# An antibody Fv against a DUF5678 domain-containing protein

Target sequence: MTFFESERATYHANYEALLVHEGKFVAIKGETIAGVRQTYDQVVELGYERFGPVPFLVKRIRLEDDTTSHFIRP

Starting heavy-chain (VH) and light-chain (VL) variable domains: VH: QVQLKESGPGLVAPSQSLSITCTVSGFSLTDYFVHWVRQPPGKGLEWLGVIFLKGKTVYNSALMSRLSINRDNSKSQVFLKLNSLQTDDTAIYYCARNERTEDQVFNYWGQGTLVTVSA VL: DIQMTQSPASLSASVGETVTITCRASENIYDRLAWYQHKQGKSPQLLVYNADNLEEGVPSRFSGSGSGTQFSLKINSLQPEDFGSYYCQHHFFLPLTFGGGTKLEIK

Structure prediction before any mutation:
């Protein structure tokens, strides 16, 4: 599970700030966070607006000591 | 309760346009994308396009010159229009939505509406 | 665009047999692969998402596997209700595409 290593690093570097939005969704490309949205489709749209039609990370913001994984889910 | 229902013209002549309406209930078009998929008789499923929450669209590359998707959020409706019809546009047309979760997979489908393109 | 190549196009099998259907993506889609069952006269039904996650309500005799560009759907101990068409679909990024389908028929 080595995909999106840069985006995964960005998520973890910003984790405390993101966690105030637990349960919402974040879109990340490289070191850039497009934003946080309430639903998956909302954040997918934001990612397409910011990054264009390219692969980017969409991840649900979760407490990491649960069954949440350290894996990035594209 | 999430529901999608397609309404279309049934029979349309070649070179004309078809218009199909997807009426949704149980969710808001400001929260979820609606996708269009079709299946020609005896052939496989073909993704047609999606309308984003703010109204931008992404289309199947092979059809994008003839295809448009629009919506009316106040009526909970999404519209598919396909111009310059050919007989191979005959198909069952579906609208579909993902679940609230992390995936662009289609958990909710309309019943489908058959459109036949014939002289 | 990502092309999905599905094989076989058709398959005959008897009740009780185990079958495997395969799908290949033209580029890396990680685990973003879904499987659908489609029976004539009905809407498609999601079986598997994220390559190996079984949708709620789908019998455990269905299983998905694979990652990257190579994926499989396995159906153990076929039942009469399993005959129909099967499609893979990537859900990695837009535009989405389906495989060409596999028609599973009773022998």
């Amino acid at each position: 599970m080595t995909f999106f290593e840069s985006e995964r690093a960005t998520y973890h570097a910003n984790y405390e700030a993101l966690l105030v939005h637990e349960g919402k969704f974040v879109a990340i490309k490289g070191e850039t966070i497009a934003g946080v949205r309430q639903t998956y489709d909302q954040v997918v749209e934001l990612g397409y607006e910011r990054f264009g039609p390219v692969p980017f990370l969409v991840k649900r913001i979760r407490l990491e000591d649960d069954t949440t994984s350290h894996f990035i889910r594209p | 309760q999430v529901q999608l229902k397609e309404s279309g013209p049934g029979l349309v002549a070649p070179s004309q346009s078809l218009s199909i309406t997807c009426t949704v209930s149980g969710f808001s078009l400001t929260d979820y994308f609606v996708h269009w998929v079709r299946q020609p008789p005896g052939k496989g499923l073909e993704w047609l396009g999606v309308i984003f929450l703010k109204g931008k669209t992404v289309y199947n590359s092979a059809l994008m010159s003839r295809l448009s998707i629009n919506r009316d959020n106040s009526k909970s409706q999404v519209f598919l229009k396909l111009n310059s019809l050919q007989t191979d546009d005959t198909a069952i047309y579906y609208c579909a939505r993902n679940e609230r979760t992390e995936d662009q997979v289609f958990n909710y489908w309309g019943q489908g509406t058959l459109v036949t393109v014939s002289a | 665009d990502i092309q999905m190549t599905q094989s076989p196009a058709s398959l005959s099998a008897s009740v009780g047999e185990t079958v495997t259907i395969t799908c290949r993506a033209s580029e890396n889609i990680y685990d973003r692969l879904a499987w659908y069952q489609h029976k004539q006269g009905k809407s498609p039904q999601l079986l598997v998402y994220n390559a190996d996650n079984l949708e709620e309500g789908v019998p455990s005799r269905f299983s998905g596997s694979g990652s990257g560009t190579q994926f499989s759907l396995k159906i153990n101990s076929l039942q009469p209700e399993d005959f129909g068409s099967y499609y893979c679909q990537h859900h990695f990024f837009l535009p989405l595409t389906f495989g060409g389908g596999t028609k599973l028929e009773i022998k």

The site on this DUF5678 domain-containing protein had two neighbouring parts. A helix carrying D41, Q42, V44, E45, Y48 and E49 lay mainly against the heavy chain, while loop residues F3, F4, P55, R73 and P74 faced the light chain. Antibody residues are numbered sequentially along each chain.

Every structure and every verdict on binding came from computation, and none from measurement. Each variant was compared with its parent, the best design up to that point.

## The target helix and the adjoining loops

Heavy-chain F52->Y produced weaker predicted binding. In the parent, this CDR-H2 phenylalanine rested against target E45 and Y48. Tyrosine adds only a hydroxyl, yet the variant could not be placed on the target with confidence. There may have been no room or hydrogen-bond partner for that group, although without a reliable structure this remained a guess. F52 was kept.

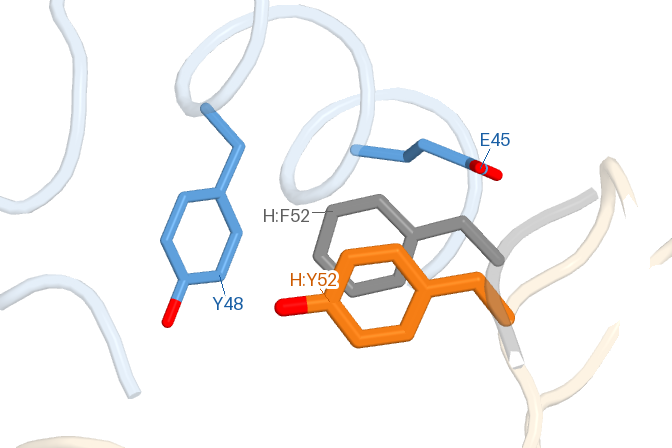
Heavy-chain F52->Y near target E45 and Y48, with the old side chain in gray, the new one in orange and target residues in blue. These views use one predicted model apiece and draw its polar contacts as dashes; a bond that most other predictions lack is treated as absent in the text.

The light-chain F92->M variant was predicted to bind about as well as the parent. The CDR-L3 phenylalanine had touched target F4, P55 and P74, whereas methionine reached only P55. Elsewhere, heavy-chain T101 gained contact with target F25, and heavy-chain N98 lost its hydrogen bond to target D41. A flexible nonpolar side chain apparently sufficed at this position, but it offered no advantage, and the parent stood.

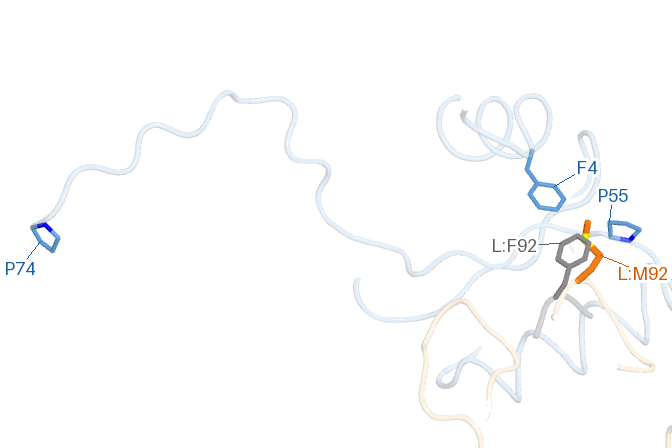
Light-chain F92->M beside target F4, P55 and P74.

Light-chain R32->Y was predicted to be beneficial for binding. The CDR-L1 arginine had lain against target R73 and P74 and hydrogen-bonded to the P74 backbone, at the price of bringing two positive charges together. Tyrosine instead met target F3 and F4, and neighbouring light-chain D31 also came into contact with F3. Relief of repulsion and the new aromatic packing plausibly outweighed the lost hydrogen bond. This variant became the parent.

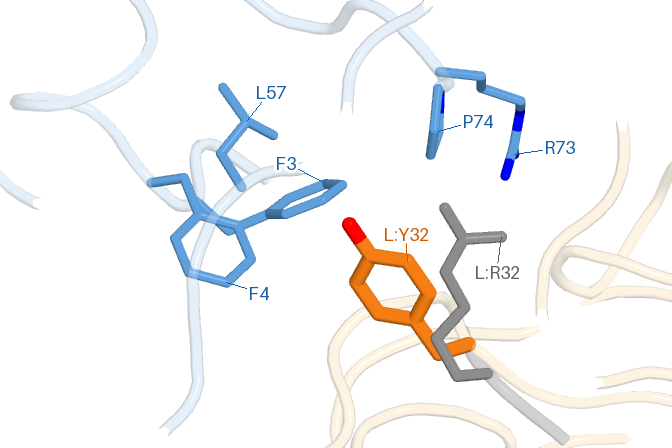
Light-chain R32->Y among target F3, F4, L57, R73 and P74.

## CDR-H3 and the light-chain loops

After heavy-chain D103->G, the modelled interface was plausibly more stable. The CDR-H3 aspartate had packed against target Y40 and formed a hydrogen bond with it, while glycine only grazed that residue. Heavy-chain D31 also lost its hydrogen bonds to target T39 and Q42, so the contacts did not explain the gain. Glycine may have let the loop adopt a more comfortable conformation, or spared it the cost of partly burying a charge. The mutation was carried forward.

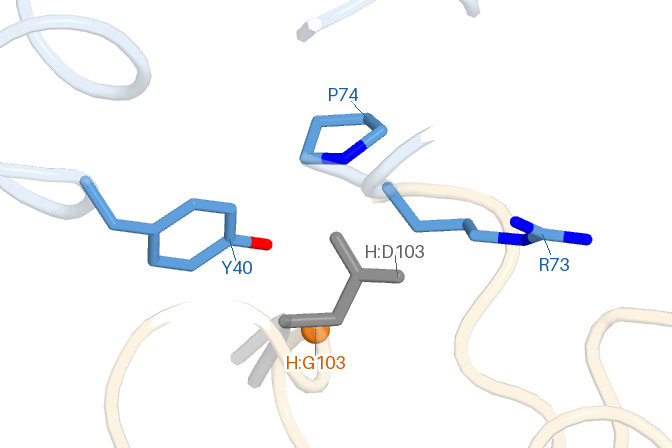
Heavy-chain D103->G with target Y40, R73 and P74.

With light-chain Y32->R + H91->I, the antibody was predicted to bind more loosely. Restoring arginine removed the ring contacts with target F3 and F4 and again placed like charges together, this time near target R8. Position 91 had no persistent target contact as either residue. Heavy-chain D31 regained its hydrogen bonds and heavy-chain K54 packed against target E49, but these were not enough. The result agreed with the earlier preference for tyrosine over arginine, although H91->I could also have contributed. Neither mutation was retained.

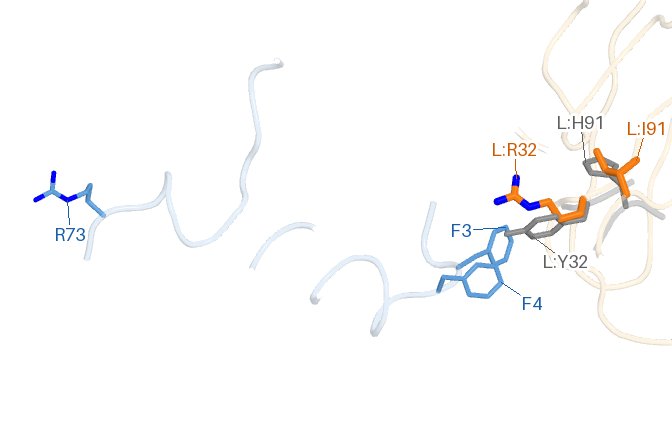
Light-chain Y32->R + H91->I with target F3, F4 and R73.

Light-chain N53->Q neither helped nor hurt predicted binding to any clear degree. This CDR-L2 position made no lasting contact with the target before or after the mutation. Lengthening an amide side chain by one methylene group evidently brought no partner within reach, and the parent was unchanged.

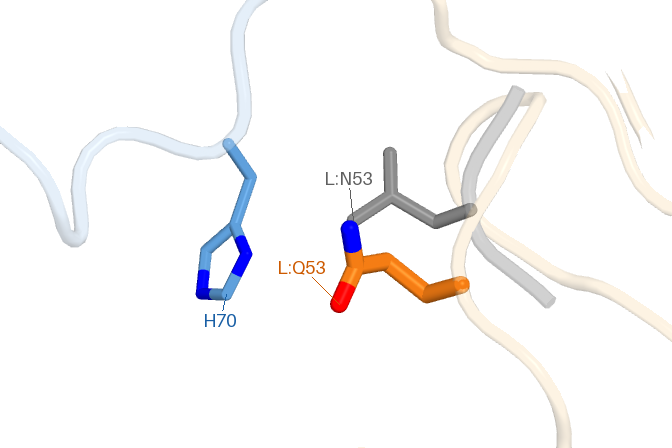
Light-chain N53->Q and target H70.

Light-chain Y32->F left computed binding essentially unaltered. Phenylalanine preserved the contacts with target F3 and F4 and also touched R73. Since the hydroxyl could be removed without penalty, the advantage of tyrosine over arginine probably came from having an uncharged aromatic ring here. Y32 stayed in the parent.

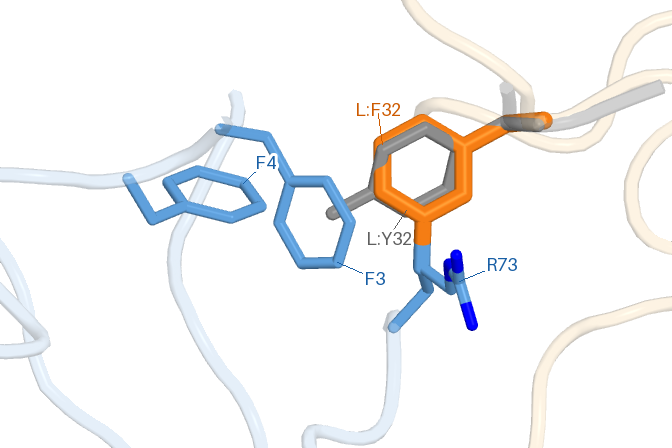
Light-chain Y32->F against target F3, F4 and R73.

## The heavy-chain loops along the helix

The heavy-chain F33->Y variant was predicted to be a far worse binder than the parent. F33, in CDR-H1, lay against target D41, V44 and E45, and its backbone hydrogen-bonded to D41. With tyrosine, no reliable arrangement of the complex emerged. As at heavy-chain position 52, a single hydroxyl on a ring facing the helix was poorly tolerated, perhaps because the space was too tight or too shielded from water. The mutation was discarded.

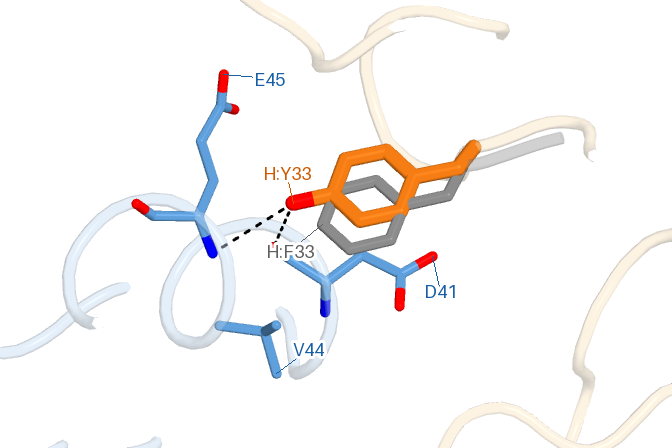
Heavy-chain F33->Y at target D41, V44 and E45.

Heavy-chain G103->V + Q104->V was predicted to be strongly detrimental. V103, like glycine, made only marginal contact with target Y40. At position 104, a hydrogen bond to target D41 gave way to packing against Y40. Heavy-chain L53 lost contact with D41 and light-chain F93 with target V54, while heavy-chain D31 gained a backbone hydrogen bond to target T39 and heavy-chain K54 gained packing against E49.

Valine branches close to the backbone, and two in succession may have restricted CDR-H3, which would fit the earlier benefit of glycine. The cost could not be divided between the two mutations, and both were dropped.

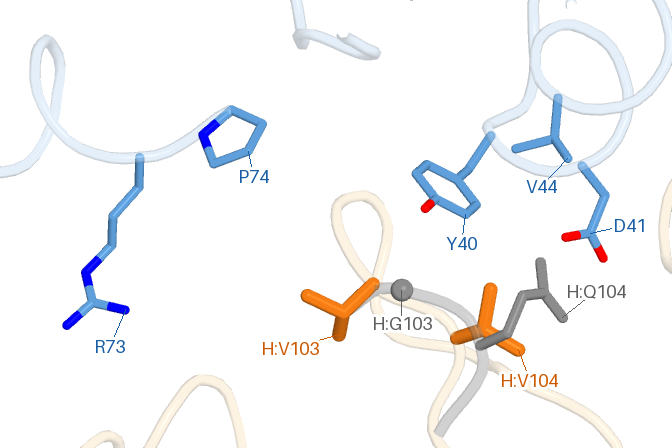
Heavy-chain G103->V + Q104->V with target Y40, D41, V44, R73 and P74.

Heavy-chain Y32->H + V58->L gave a plausibly more stable interface in the prediction. Position 32, in CDR-H1, only brushed target D41 as either residue. In CDR-H2, the longer leucine just reached target P53, where valine had made no sustained contact.

The larger changes lay elsewhere. Heavy-chain T101 settled against target Y40 and light-chain F93 against P53, while heavy-chain N98 and Q104 lost their hydrogen bonds to D41. A small shift toward nonpolar packing may have been responsible, but neither mutation could be credited alone. Both entered the new parent.

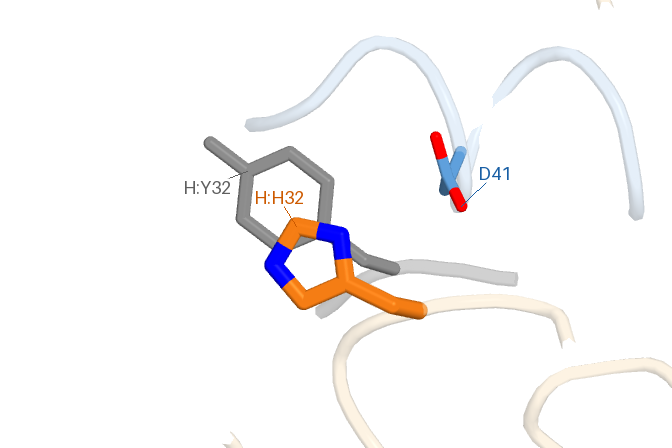
Heavy-chain Y32->H, from the Y32->H + V58->L variant, beside target D41.

After heavy-chain H32->Y + K54->G, the antibody was expected to bind less tightly. Position 32 again remained at the fringe of target D41. Glycine at position 54 kept the backbone hydrogen bond to target E45 but lost the lysine's packing against E45 and its salt bridge with E49. A positive side chain suits this acidic stretch of helix, so its removal was a reasonable explanation. However, the variant also reversed part of the preceding gain's pair of mutations, which may have mattered too. The parent kept H32 and K54.

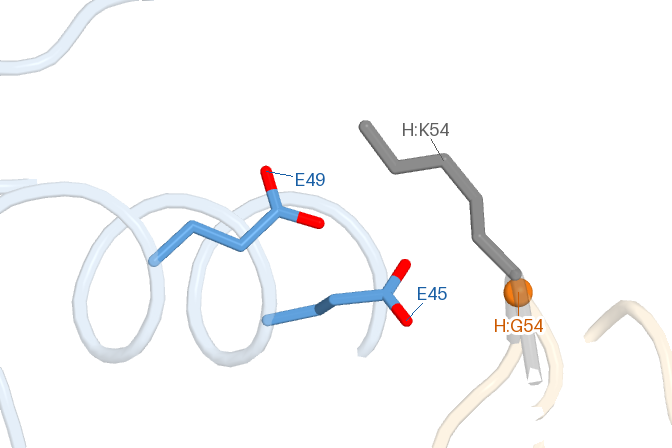
Heavy-chain K54->G, from the H32->Y + K54->G variant, beside target E45 and E49.

Heavy-chain F33->M made little difference to predicted binding. Methionine maintained the backbone hydrogen bond to target D41 and the packing against D41 and V44, although both it and heavy-chain L53 lost side-chain contact with E45. Taken with the tyrosine result, this suggested that position 33 needed a nonpolar side chain that fitted the space, and that a ring was optional. F33 was retained.

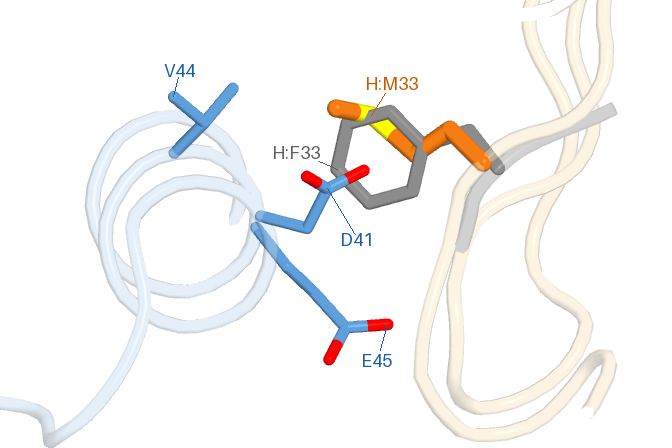
Heavy-chain F33->M at target D41, V44 and E45.

Heavy-chain R100->Y + N107->S yielded much the same computed binding as the parent. Arginine and tyrosine at position 100 both only skimmed target Y40, and position 107 stayed out of regular contact. These CDR-H3 side chains seemed peripheral enough that even removing a charge had little net effect. Neither mutation was adopted.

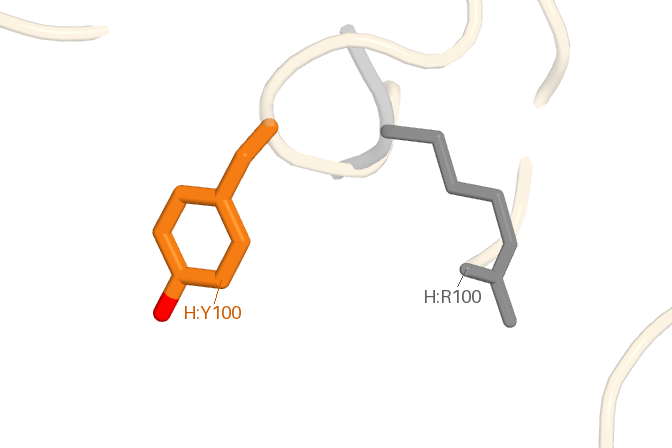
Heavy-chain R100->Y, from the R100->Y + N107->S variant, with no target residue close enough to be drawn.

## CDR-L3 and CDR-H2

The light-chain P95->L variant was, by prediction, about as good a binder as the parent. Proline had made no stable target contact, whereas leucine reached target P53. Heavy-chain L58 also packed against target Y48 and P53, and heavy-chain Q104 recovered its hydrogen bond to D41. However, light-chain L94 lost its backbone hydrogen bond to Y48, possibly because the adjacent proline had held CDR-L3 in shape. Gains and losses appeared to cancel, and P95 remained.

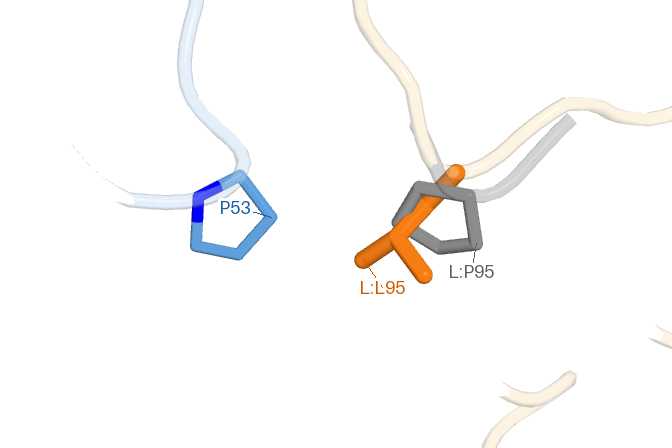
Light-chain P95->L beside target P53.

Heavy-chain L53->T was predicted to be highly detrimental to binding. Leucine had spanned target D41, Q42 and E45. Threonine kept the contacts with D41 and Q42 and the backbone hydrogen bond to E45, but exchanged packing against E45 for another hydrogen bond. Heavy-chain T30 and D31 gained backbone hydrogen bonds to target Q42 and T39, respectively, while heavy-chain F52 lost contact with target Y48 and light-chain F92 with target F4.

The added polar contacts did not compensate. Leucine's bulk probably covered the helix better and helped to seat the other nonpolar residues. L53 was kept.

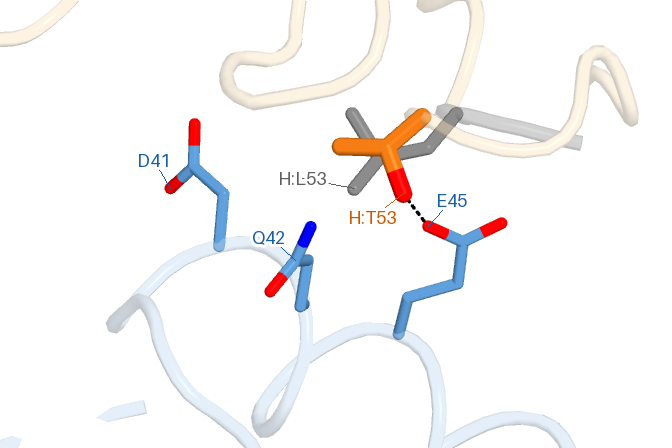
Heavy-chain L53->T against target D41, Q42 and E45.

## The interface as a whole

The best design carried light-chain R32->Y and heavy-chain Y32->H + V58->L + D103->G. It was predicted to bind far better than the starting antibody, and its interface was modelled with confidence.

Final sequences: VH: QVQLKESGPGLVAPSQSLSITCTVSGFSLTDHFVHWVRQPPGKGLEWLGVIFLKGKTLYNSALMSRLSINRDNSKSQVFLKLNSLQTDDTAIYYCARNERTEGQVFNYWGQGTLVTVSA VL: DIQMTQSPASLSASVGETVTITCRASENIYDYLAWYQHKQGKSPQLLVYNADNLEEGVPSRFSGSGSGTQFSLKINSLQPEDFGSYYCQHHFFLPLTFGGGTKLEIK

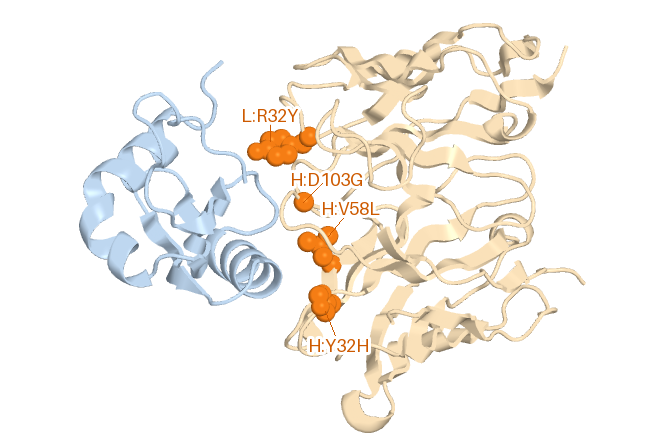
The whole final complex, with the target in pale blue, the antibody in pale orange and side chains that differ from the start shown as orange spheres.

In this model, heavy-chain T101 lay against target F25 and Y40, and the G103 backbone hydrogen-bonded to Y40. Light-chain Y30 touched target F3, D31 formed a salt bridge with R73, F92 and F93 together covered F4 and P53 to P55, and L94 engaged Y48. The ring contacts seen earlier for light-chain Y32 were not evident here, so avoiding repulsion may have been its more dependable contribution.

Overall, the predictions favored nonpolar coverage of the target helix despite its acidity: phenylalanine or methionine at heavy-chain 33, phenylalanine at 52 and leucine at 53, with K54 reaching target E49. They favored glycine at heavy-chain 103, and H32 and L58 as a pair. Opposite the target loops, they favored an uncharged aromatic residue at light-chain 32 and accepted phenylalanine or methionine at 92.

They disfavored tyrosine at heavy-chain 33 or 52, threonine at 53, paired valines at 103 and 104, and a positive charge at light-chain 32 near the target's arginines. Extra hydrogen bonds alone were a poor guide to predicted binding at this site.